# Reading a nanobody interface on a luciferase-like monooxygenase

The target is a luciferase-like monooxygenase from Mycobacteriaceae, and the sequence used here may be just one domain of it. The site spans two helices, a strand and nearby loop residues toward the end of this chain.

Target sequence: MTFLTVNASVAETTEEAQALLLPQLQMMGRLRTGQPLGALDLVEDAEATTMTPQAQAVVASGLRRAVVGSPTEAAEQVRALAEEFDVDEVMINPVGSARRGAEPATATARDTTLELLAKELF

Starting nanobody (VHH) sequence: QVQLVESGGGLVQAGGSLRLSCAASGLTISDANIGWFRQAPGKEREFVAAIGFGNVLMYADSVKGRFTISRDNSKNTQYLQMNSLKPEDTAVYYCAARWRTRDGDDGPITYWGQGTQVTVSS

In silico complex, binder last:
């Protein structure tokens, strides 16, 4: 294996980074437990969702595998990936949903994740 | 003493390709985070692509799938292959590199090139 993709969600606080990631984790929970897929939920809708125990286990596992947190925490997690995995390359895949009513002219959660990580690495 | 020198910019038609090079002297790029940023007129400099320590890759969403960052450690040079160029890719492109100081202090220095102009006409 020469390539690994890692989902990332970075925000000013750990709590916001996790909240922005939750809709993607729930979509994976549905996928892996054979449930129908739809569009990515808004954060508020994901927070209101009740998951089966099987799907919740997928969500919990995904949270442990992601790069998620404040810029400092996320940068430390990225450095640890570089040391821990015996692969040729690791791709950071920014993920993150929107909150209800987000202004269309502002950076997306995906753009913000990349910008905050870049500021920490450079 | 450290220098980063960009080359390969120019004028190209939309849909075309360019390859930017960034030759480093005074630092070893295999020990550094390396990357590319760009700045369009009247805008803030934005992240484009990076290879972090241990080959951790990040791409801005606006360029993912079209641009490829790479490096040649034997030539101490990083590259940005830019395909399917669009007018919105028009900018001055800067290469960057950052490594930890040899004494292990926590004041890492980021070095920047002088920039190379990329202009994409419609």

All structures and outcomes here are a model's predictions, plausible but untested by experiment. Residues are numbered sequentially along each chain, without an antibody numbering scheme, and CDR1 to CDR3 are the binder's variable loops. Each variant is made from the running best, initially the starting design, and compared with it.

## 1. I34V/V56I

Binder I34 in CDR1 only grazes target F122, while V56 in CDR2 rests against target V78, A82 and I92. What happens when I34V/V56I shortens one side chain and lengthens the other?

Result: The variant ranks about the same and is not kept. V34 still grazes F122, and I56 adds target L81 and V90. Binder F53 also meets target A82, while binder R100 nears the similarly charged target R79. Gains and costs may cancel.

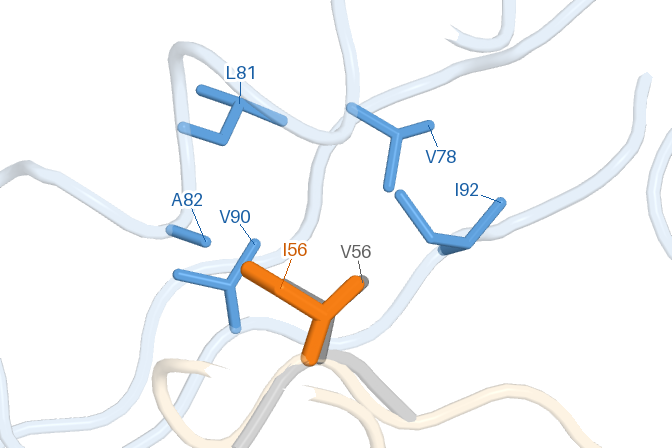
V56I among target V78, L81, A82, V90 and I92, with the old side chain gray, the new one orange and target residues blue. Throughout, dashed lines are the polar contacts of just the one model drawn; the text follows the consensus of the predictions, so the two can differ.

## 2. Y59G

Binder Y59 in CDR2 lies against M91 on the target's strand. What follows when Y59G removes its side chain?

Result: The variant ranks far lower, with no reliable placement on the target, and is dropped. Glycine probably gives up the packing against methionine and may also loosen the binder's backbone.

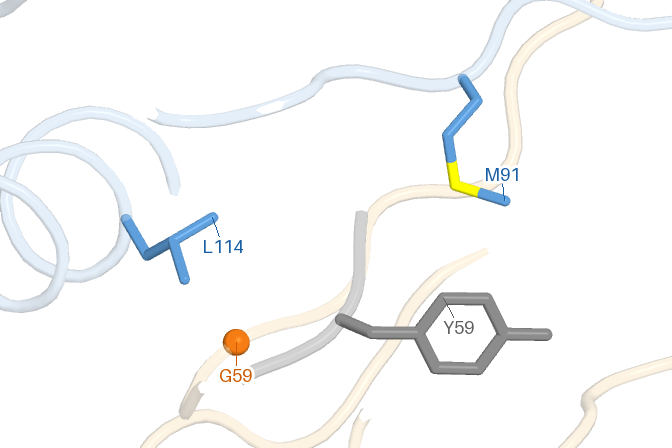
Y59G overlaid on the earlier design's pose, near target M91 and L114.

## 3. G35P/L57Y

Binder G35 in CDR1 brushes target F122. L57 in CDR2 contacts target E89 and M91 and forms backbone hydrogen bonds with V90 and I92. How does G35P/L57Y fare?

Result: It underperforms badly in silico and is discarded, its bound position uncertain. Proline may distort the backbone, or tyrosine may crowd the paired strands, but the two effects cannot be separated.

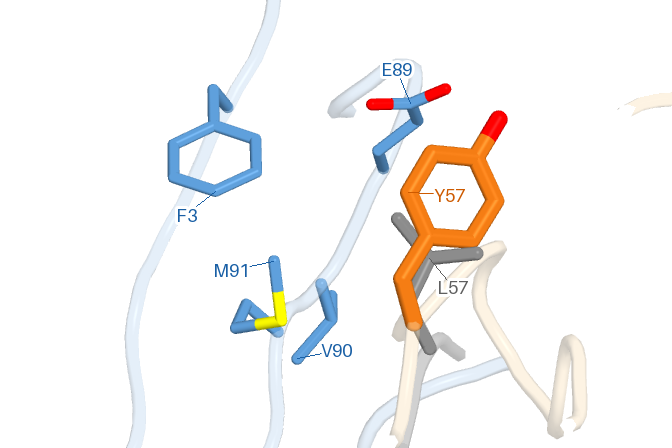
L57Y overlaid on the earlier pose, beside target F3, E89, V90 and M91.

## 4. N55G/V56I

Binder N55 in CDR2 touches target E89 and hydrogen-bonds to the backbones of D88 and V90. Its neighbor V56 meets target V78, A82 and I92. What does N55G/V56I do?

Result: The pair is computed to be unfavorable and is not kept. I56 adds target L81 and V90, but G55 retains only the backbone bond to V90. Since V56I is tolerated in variant 1, the missing asparagine side chain is the likelier cause.

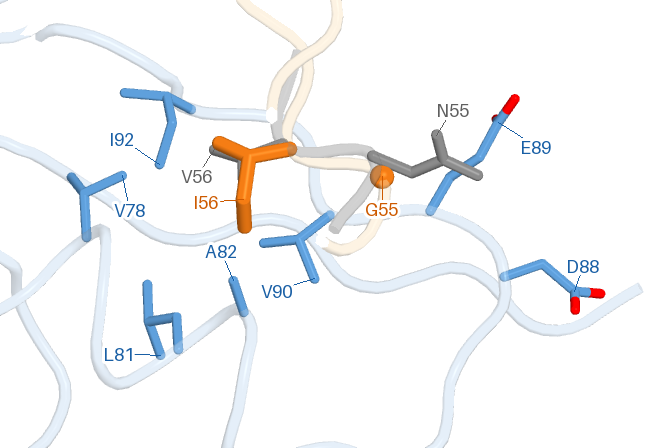
N55G/V56I with target V78, A82, D88, E89, V90 and I92.

## 5. R98V

Binder R98 in CDR3 leans on target F122. How does the short, branched, nonpolar side chain of R98V compare?

Result: This variant ranks far lower and is rejected. The model finds no dependable complex, perhaps because valine cannot cover the target's ring as arginine's long, flexible side chain does.

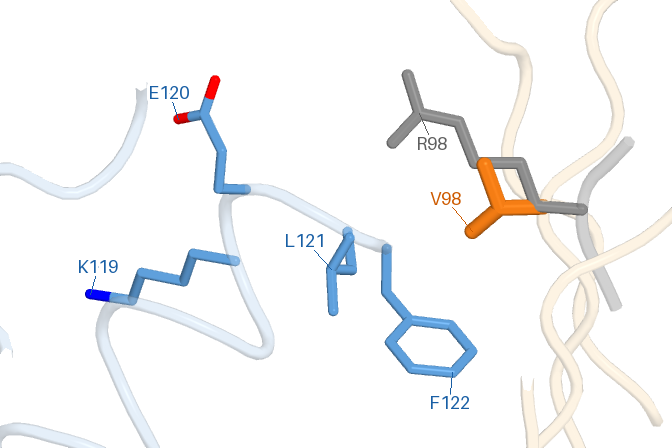
R98V near target K119, E120, L121 and F122.

## 6. N33W/G35W

In the binder's CDR1, N33 hydrogen-bonds to the backbone of target L121 and contacts F122, which G35 scarcely reaches. What comes of adding large aromatic rings with N33W/G35W?

Result: The change is computed to be highly unfavorable and is dropped. No clear binding position emerges. The tryptophans may take space that F122 needs, and the asparagine's hydrogen bond is presumably lost.

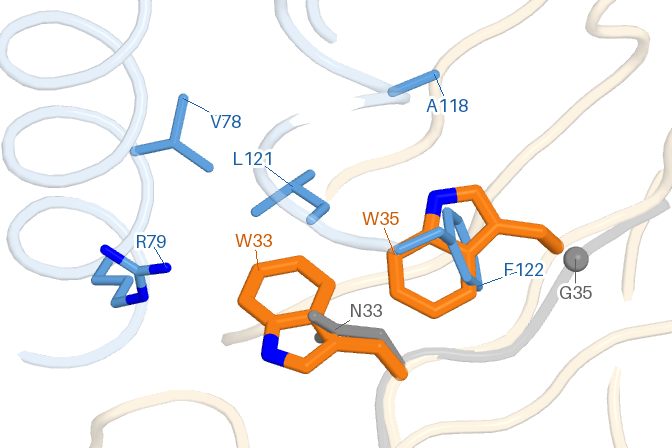
N33W/G35W overlaid on the earlier pose, with target V78, R79, A118, L121 and F122.

## 7. F53L/A97P

Binder F53 in CDR2 makes slight contact with target A82, as does A97 in CDR3 with target F122. Where does F53L/A97P rank?

Result: It ranks far lower and cannot be placed with confidence, so the running best stands. Proline might disturb the base of CDR3, although losing the aromatic ring could also matter.

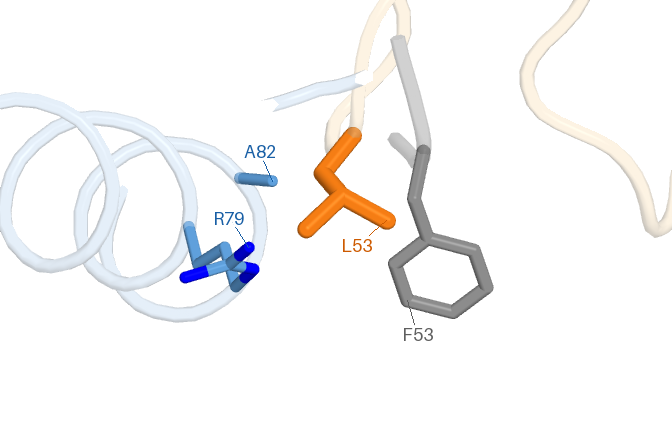
F53L overlaid on the earlier pose, near target R79 and A82.

## 8. Y59F/A96L

Binder Y59 touches target M91, and A96 in CDR3 sits against target F122. What if Y59F/A96L removes a hydroxyl from the first and enlarges the second?

Result: The variant underperforms by a wide margin in silico and is set aside, without a trustworthy pose. Leucine crowding F122 is a plausible cause, though a role for the hydroxyl is not excluded.

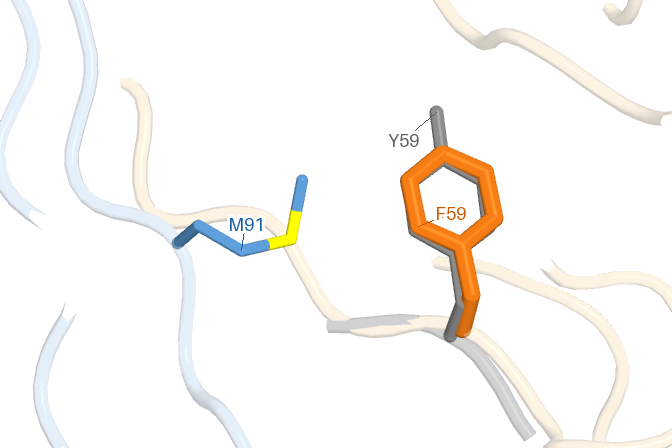
Y59F beside target M91.

## 9. G54L/R98W

Binder G54 in CDR2 skims target A82, and binder R98 contacts target F122. How does the interface respond to the hydrophobic side chains of G54L/R98W?

Result: The pair ranks far lower and is not kept, and its docking is uncertain. Leucine may strain a turn suited to glycine, or the rigid tryptophan may fit poorly beside F122.

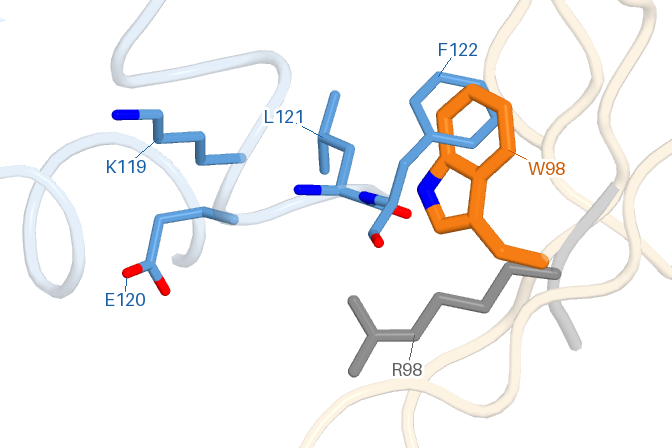
R98W overlaid on the earlier pose, with target K119, E120, L121 and F122.

## 10. G52L

Binder G52 in CDR2 has no consistent contact with the target. What happens when G52L gives it a hydrophobic side chain?

Result: The variant ranks higher and becomes the running best. L52 settles against target F122 and binder M58 gains target L114, although binder V56 loses target V78. Leucine likely fills vacant space beside the aromatic ring, shielding more nonpolar surface from water.

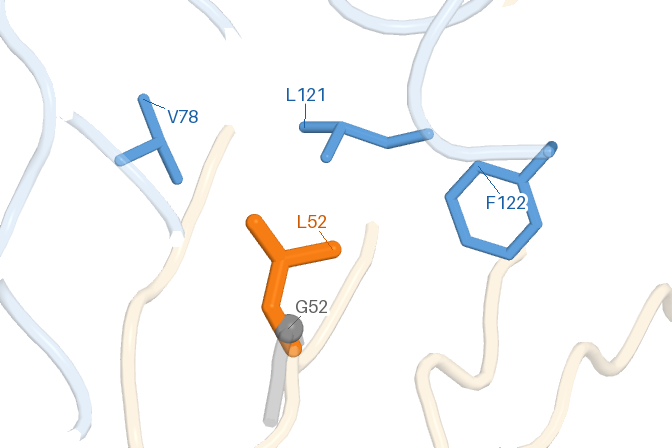
G52L with target V78, L121 and F122.

## 11. D103N

Binder D103 in CDR3 has no lasting partner on the target. Does removing its charge with D103N matter?

Result: The ranking hardly moves, and the mutation is not retained. N103 only brushes target E83, which suggests that this position is peripheral.

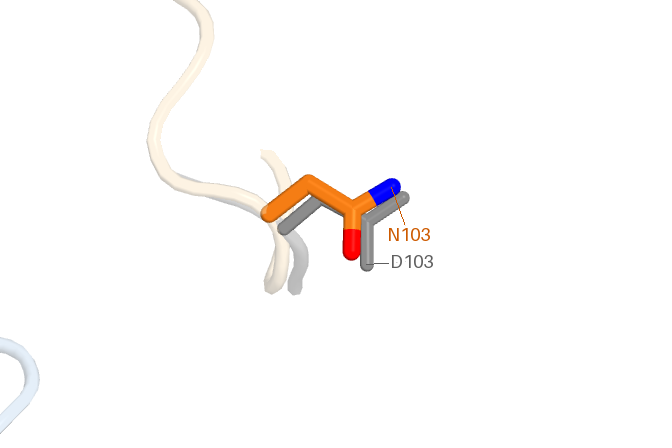
D103N, with no target residue close enough to be drawn.

## 12. G35Q

Binder G35 still makes only faint contact with target F122. What is the effect of G35Q, which adds a flexible polar side chain?

Result: The mutation is computed to be strongly unfavorable and is discarded, with no reliable pose. Variants carrying proline, tryptophan or glutamine here all fare poorly, suggesting there is little room for more than glycine.

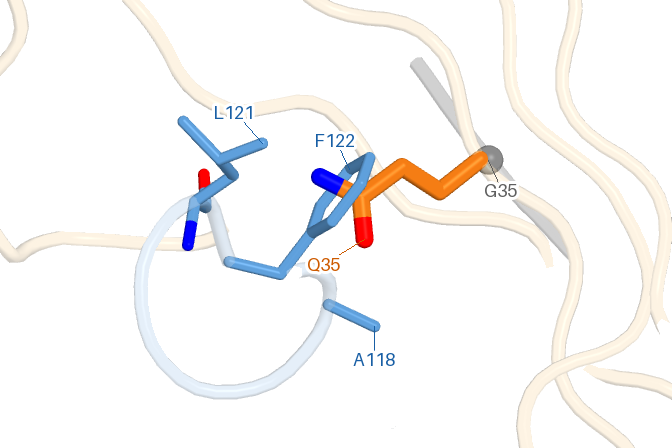
G35Q overlaid on the earlier pose, near target A118, L121 and F122.

## 13. R98W

In the running best, binder R98 contacts target F122 and hydrogen-bonds to the backbone of E120. How does R98W do on its own?

Result: It ranks far lower, lacks a convincing placement and is dropped. Neither valine nor tryptophan substitutes for arginine, so the position probably needs a long, flexible side chain with a polar tip.

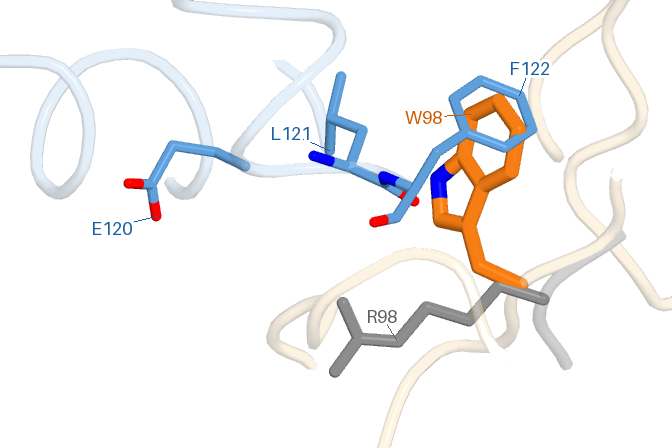
R98W overlaid on the earlier pose, beside target E120, L121 and F122.

## 14. R100D

Binder R100 in CDR3 lies against target R79, bringing positive charges together. What does reversing the charge with R100D do?

Result: The variant comes out about level, leaving the running best unchanged. D100 forms a salt bridge with R79, but binder D106 loses its own, so one bridge may simply replace another. Binder L52 also gains target L121, while binder M58 loses target L114.

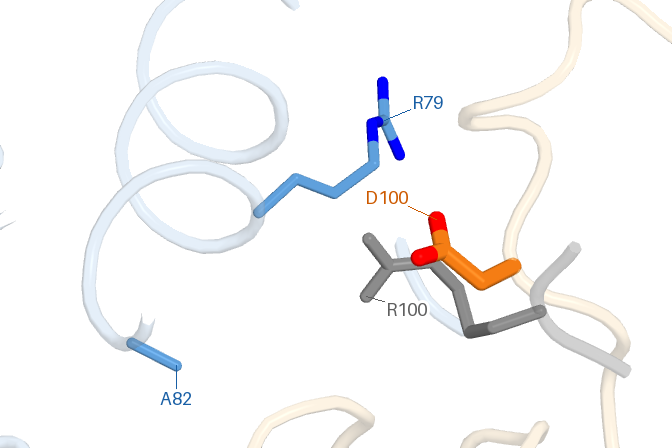
R100D with target R79 and A82.

## 15. V56I/D105Y

Binder V56 now touches target L81, V90 and I92, while D105 in CDR3 has no steady partner. How does V56I/D105Y compare?

Result: It outperforms the running best in silico, and both mutations are carried forward. I56 adds target V78 and A82, whereas Y105 only grazes target R79. Binder L52 gains target L121, and binder L57 loses target M91. Fuller packing between helix and strand may help, but the earlier variants containing V56I show no gain. The benefit could therefore involve D105Y or depend on L52 being present.

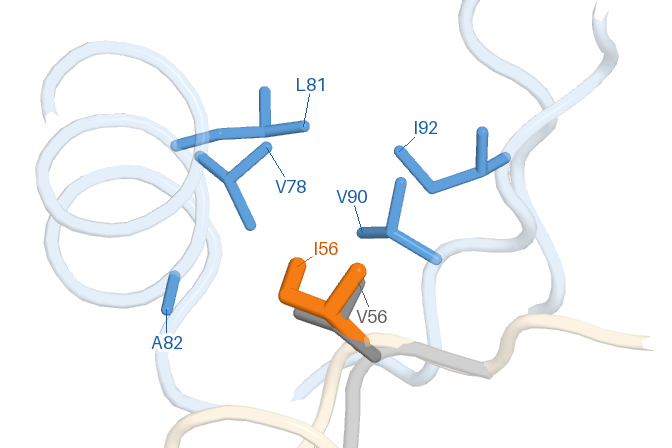
V56I among target V78, L81, A82, V90 and I92.

## 16. L52D

Binder L52 rests on target L121 and F122. What follows when L52D introduces a carboxylate of similar shape?

Result: The variant ranks far lower and is rejected, its position on the target unresolved. Burying a charge against these nonpolar residues is probably costly, consistent with leucine's advantage over glycine here.

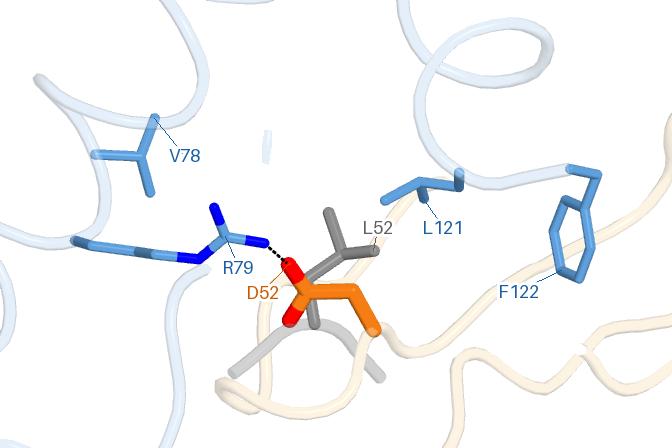
L52D near target V78, R79, L121 and F122.

## 17. A97P

Binder A97 lightly touches target F122. What does A97P do without an accompanying mutation?

Result: It is computed to be very unfavorable and is not kept. P97 has no stable target contact. Although binder R98 gains target L121, the binder loses the N33 hydrogen bond to L121, the F37 contact with target A118 and the D106 salt bridge with target R79. These scattered losses suggest that proline alters the backbone supporting the interface.

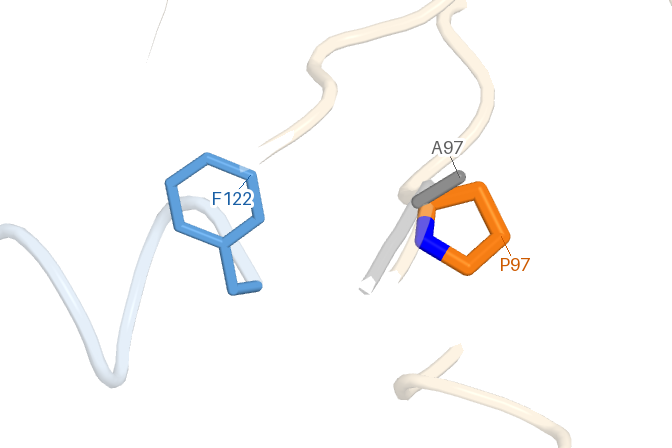
A97P beside target F122.

## 18. N55H

Binder N55 now touches target A82, hydrogen-bonds to the backbones of A82, F85 and D88, and pairs its own backbone with target V90. How does the polar ring of N55H fare?

Result: The variant ranks about the same and is not adopted. H55 contacts target A82 and D86 and keeps only the hydrogen bond to F85, while binder L57 regains target M91. New packing may offset the lost bonds, an option glycine lacks.

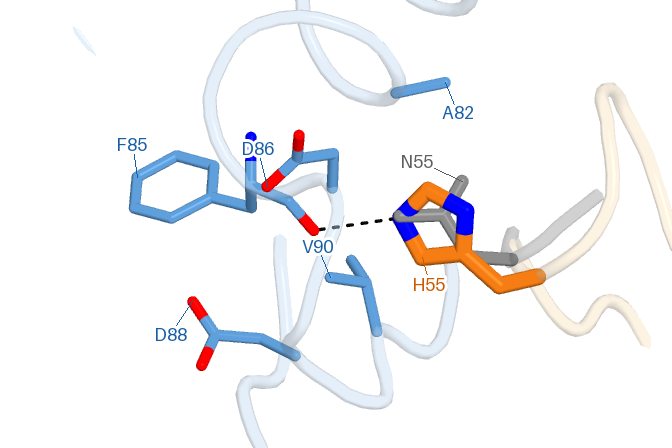
N55H with target A82, F85, D86, D88 and V90.

## What this target wants from a binder

The overall best design carries G52L/V56I/D105Y. It ranks far higher than the start, and its interface is predicted with confidence.

Final sequence: QVQLVESGGGLVQAGGSLRLSCAASGLTISDANIGWFRQAPGKEREFVAAILFGNILMYADSVKGRFTISRDNSKNTQYLQMNSLKPEDTAVYYCAARWRTRDGYDGPITYWGQGTQVTVSS

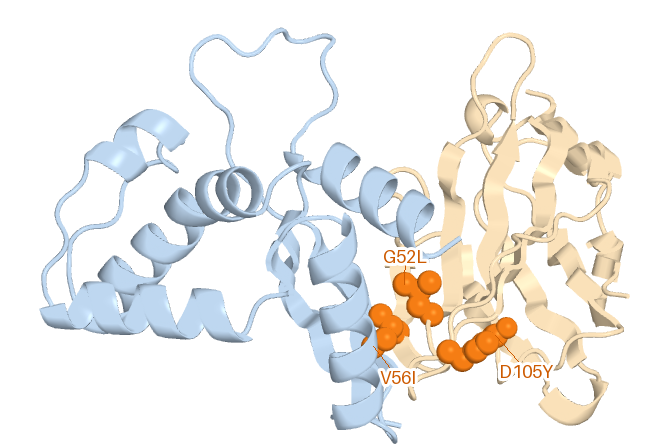
The final complex, with the target pale blue, the binder pale orange and side chains that differ from the start as orange spheres.

The predictions favor a snug pocket around target F122, lined by binder N33, F37, A50, L52, R98 and T110. Hydrophobic leucine at position 52 is the only gain isolated by a single mutation. N33 and T110 add hydrogen bonds to the target's backbone, and arginine is preferred at 98.

They also favor CDR2 pairing with the target's strand through the backbones of binder N55 and L57. Position 55 suits a side chain that can hydrogen-bond. Nonpolar binder I56 and M58 cover target I92 and the neighboring helices, while aromatic Y59 covers target M91. Salt bridges join binder D61 to target R110 and binder D106 to target R79, though charge changes at binder 100 and 103 bring no predicted gain.

The predictions argue against a negative charge at binder 52, glycine at 59, proline at 97, and replacing G35 or R98. Less certainly, because the evidence comes from paired mutations, they disfavor glycine at 55 and extra bulk at 33 or 96.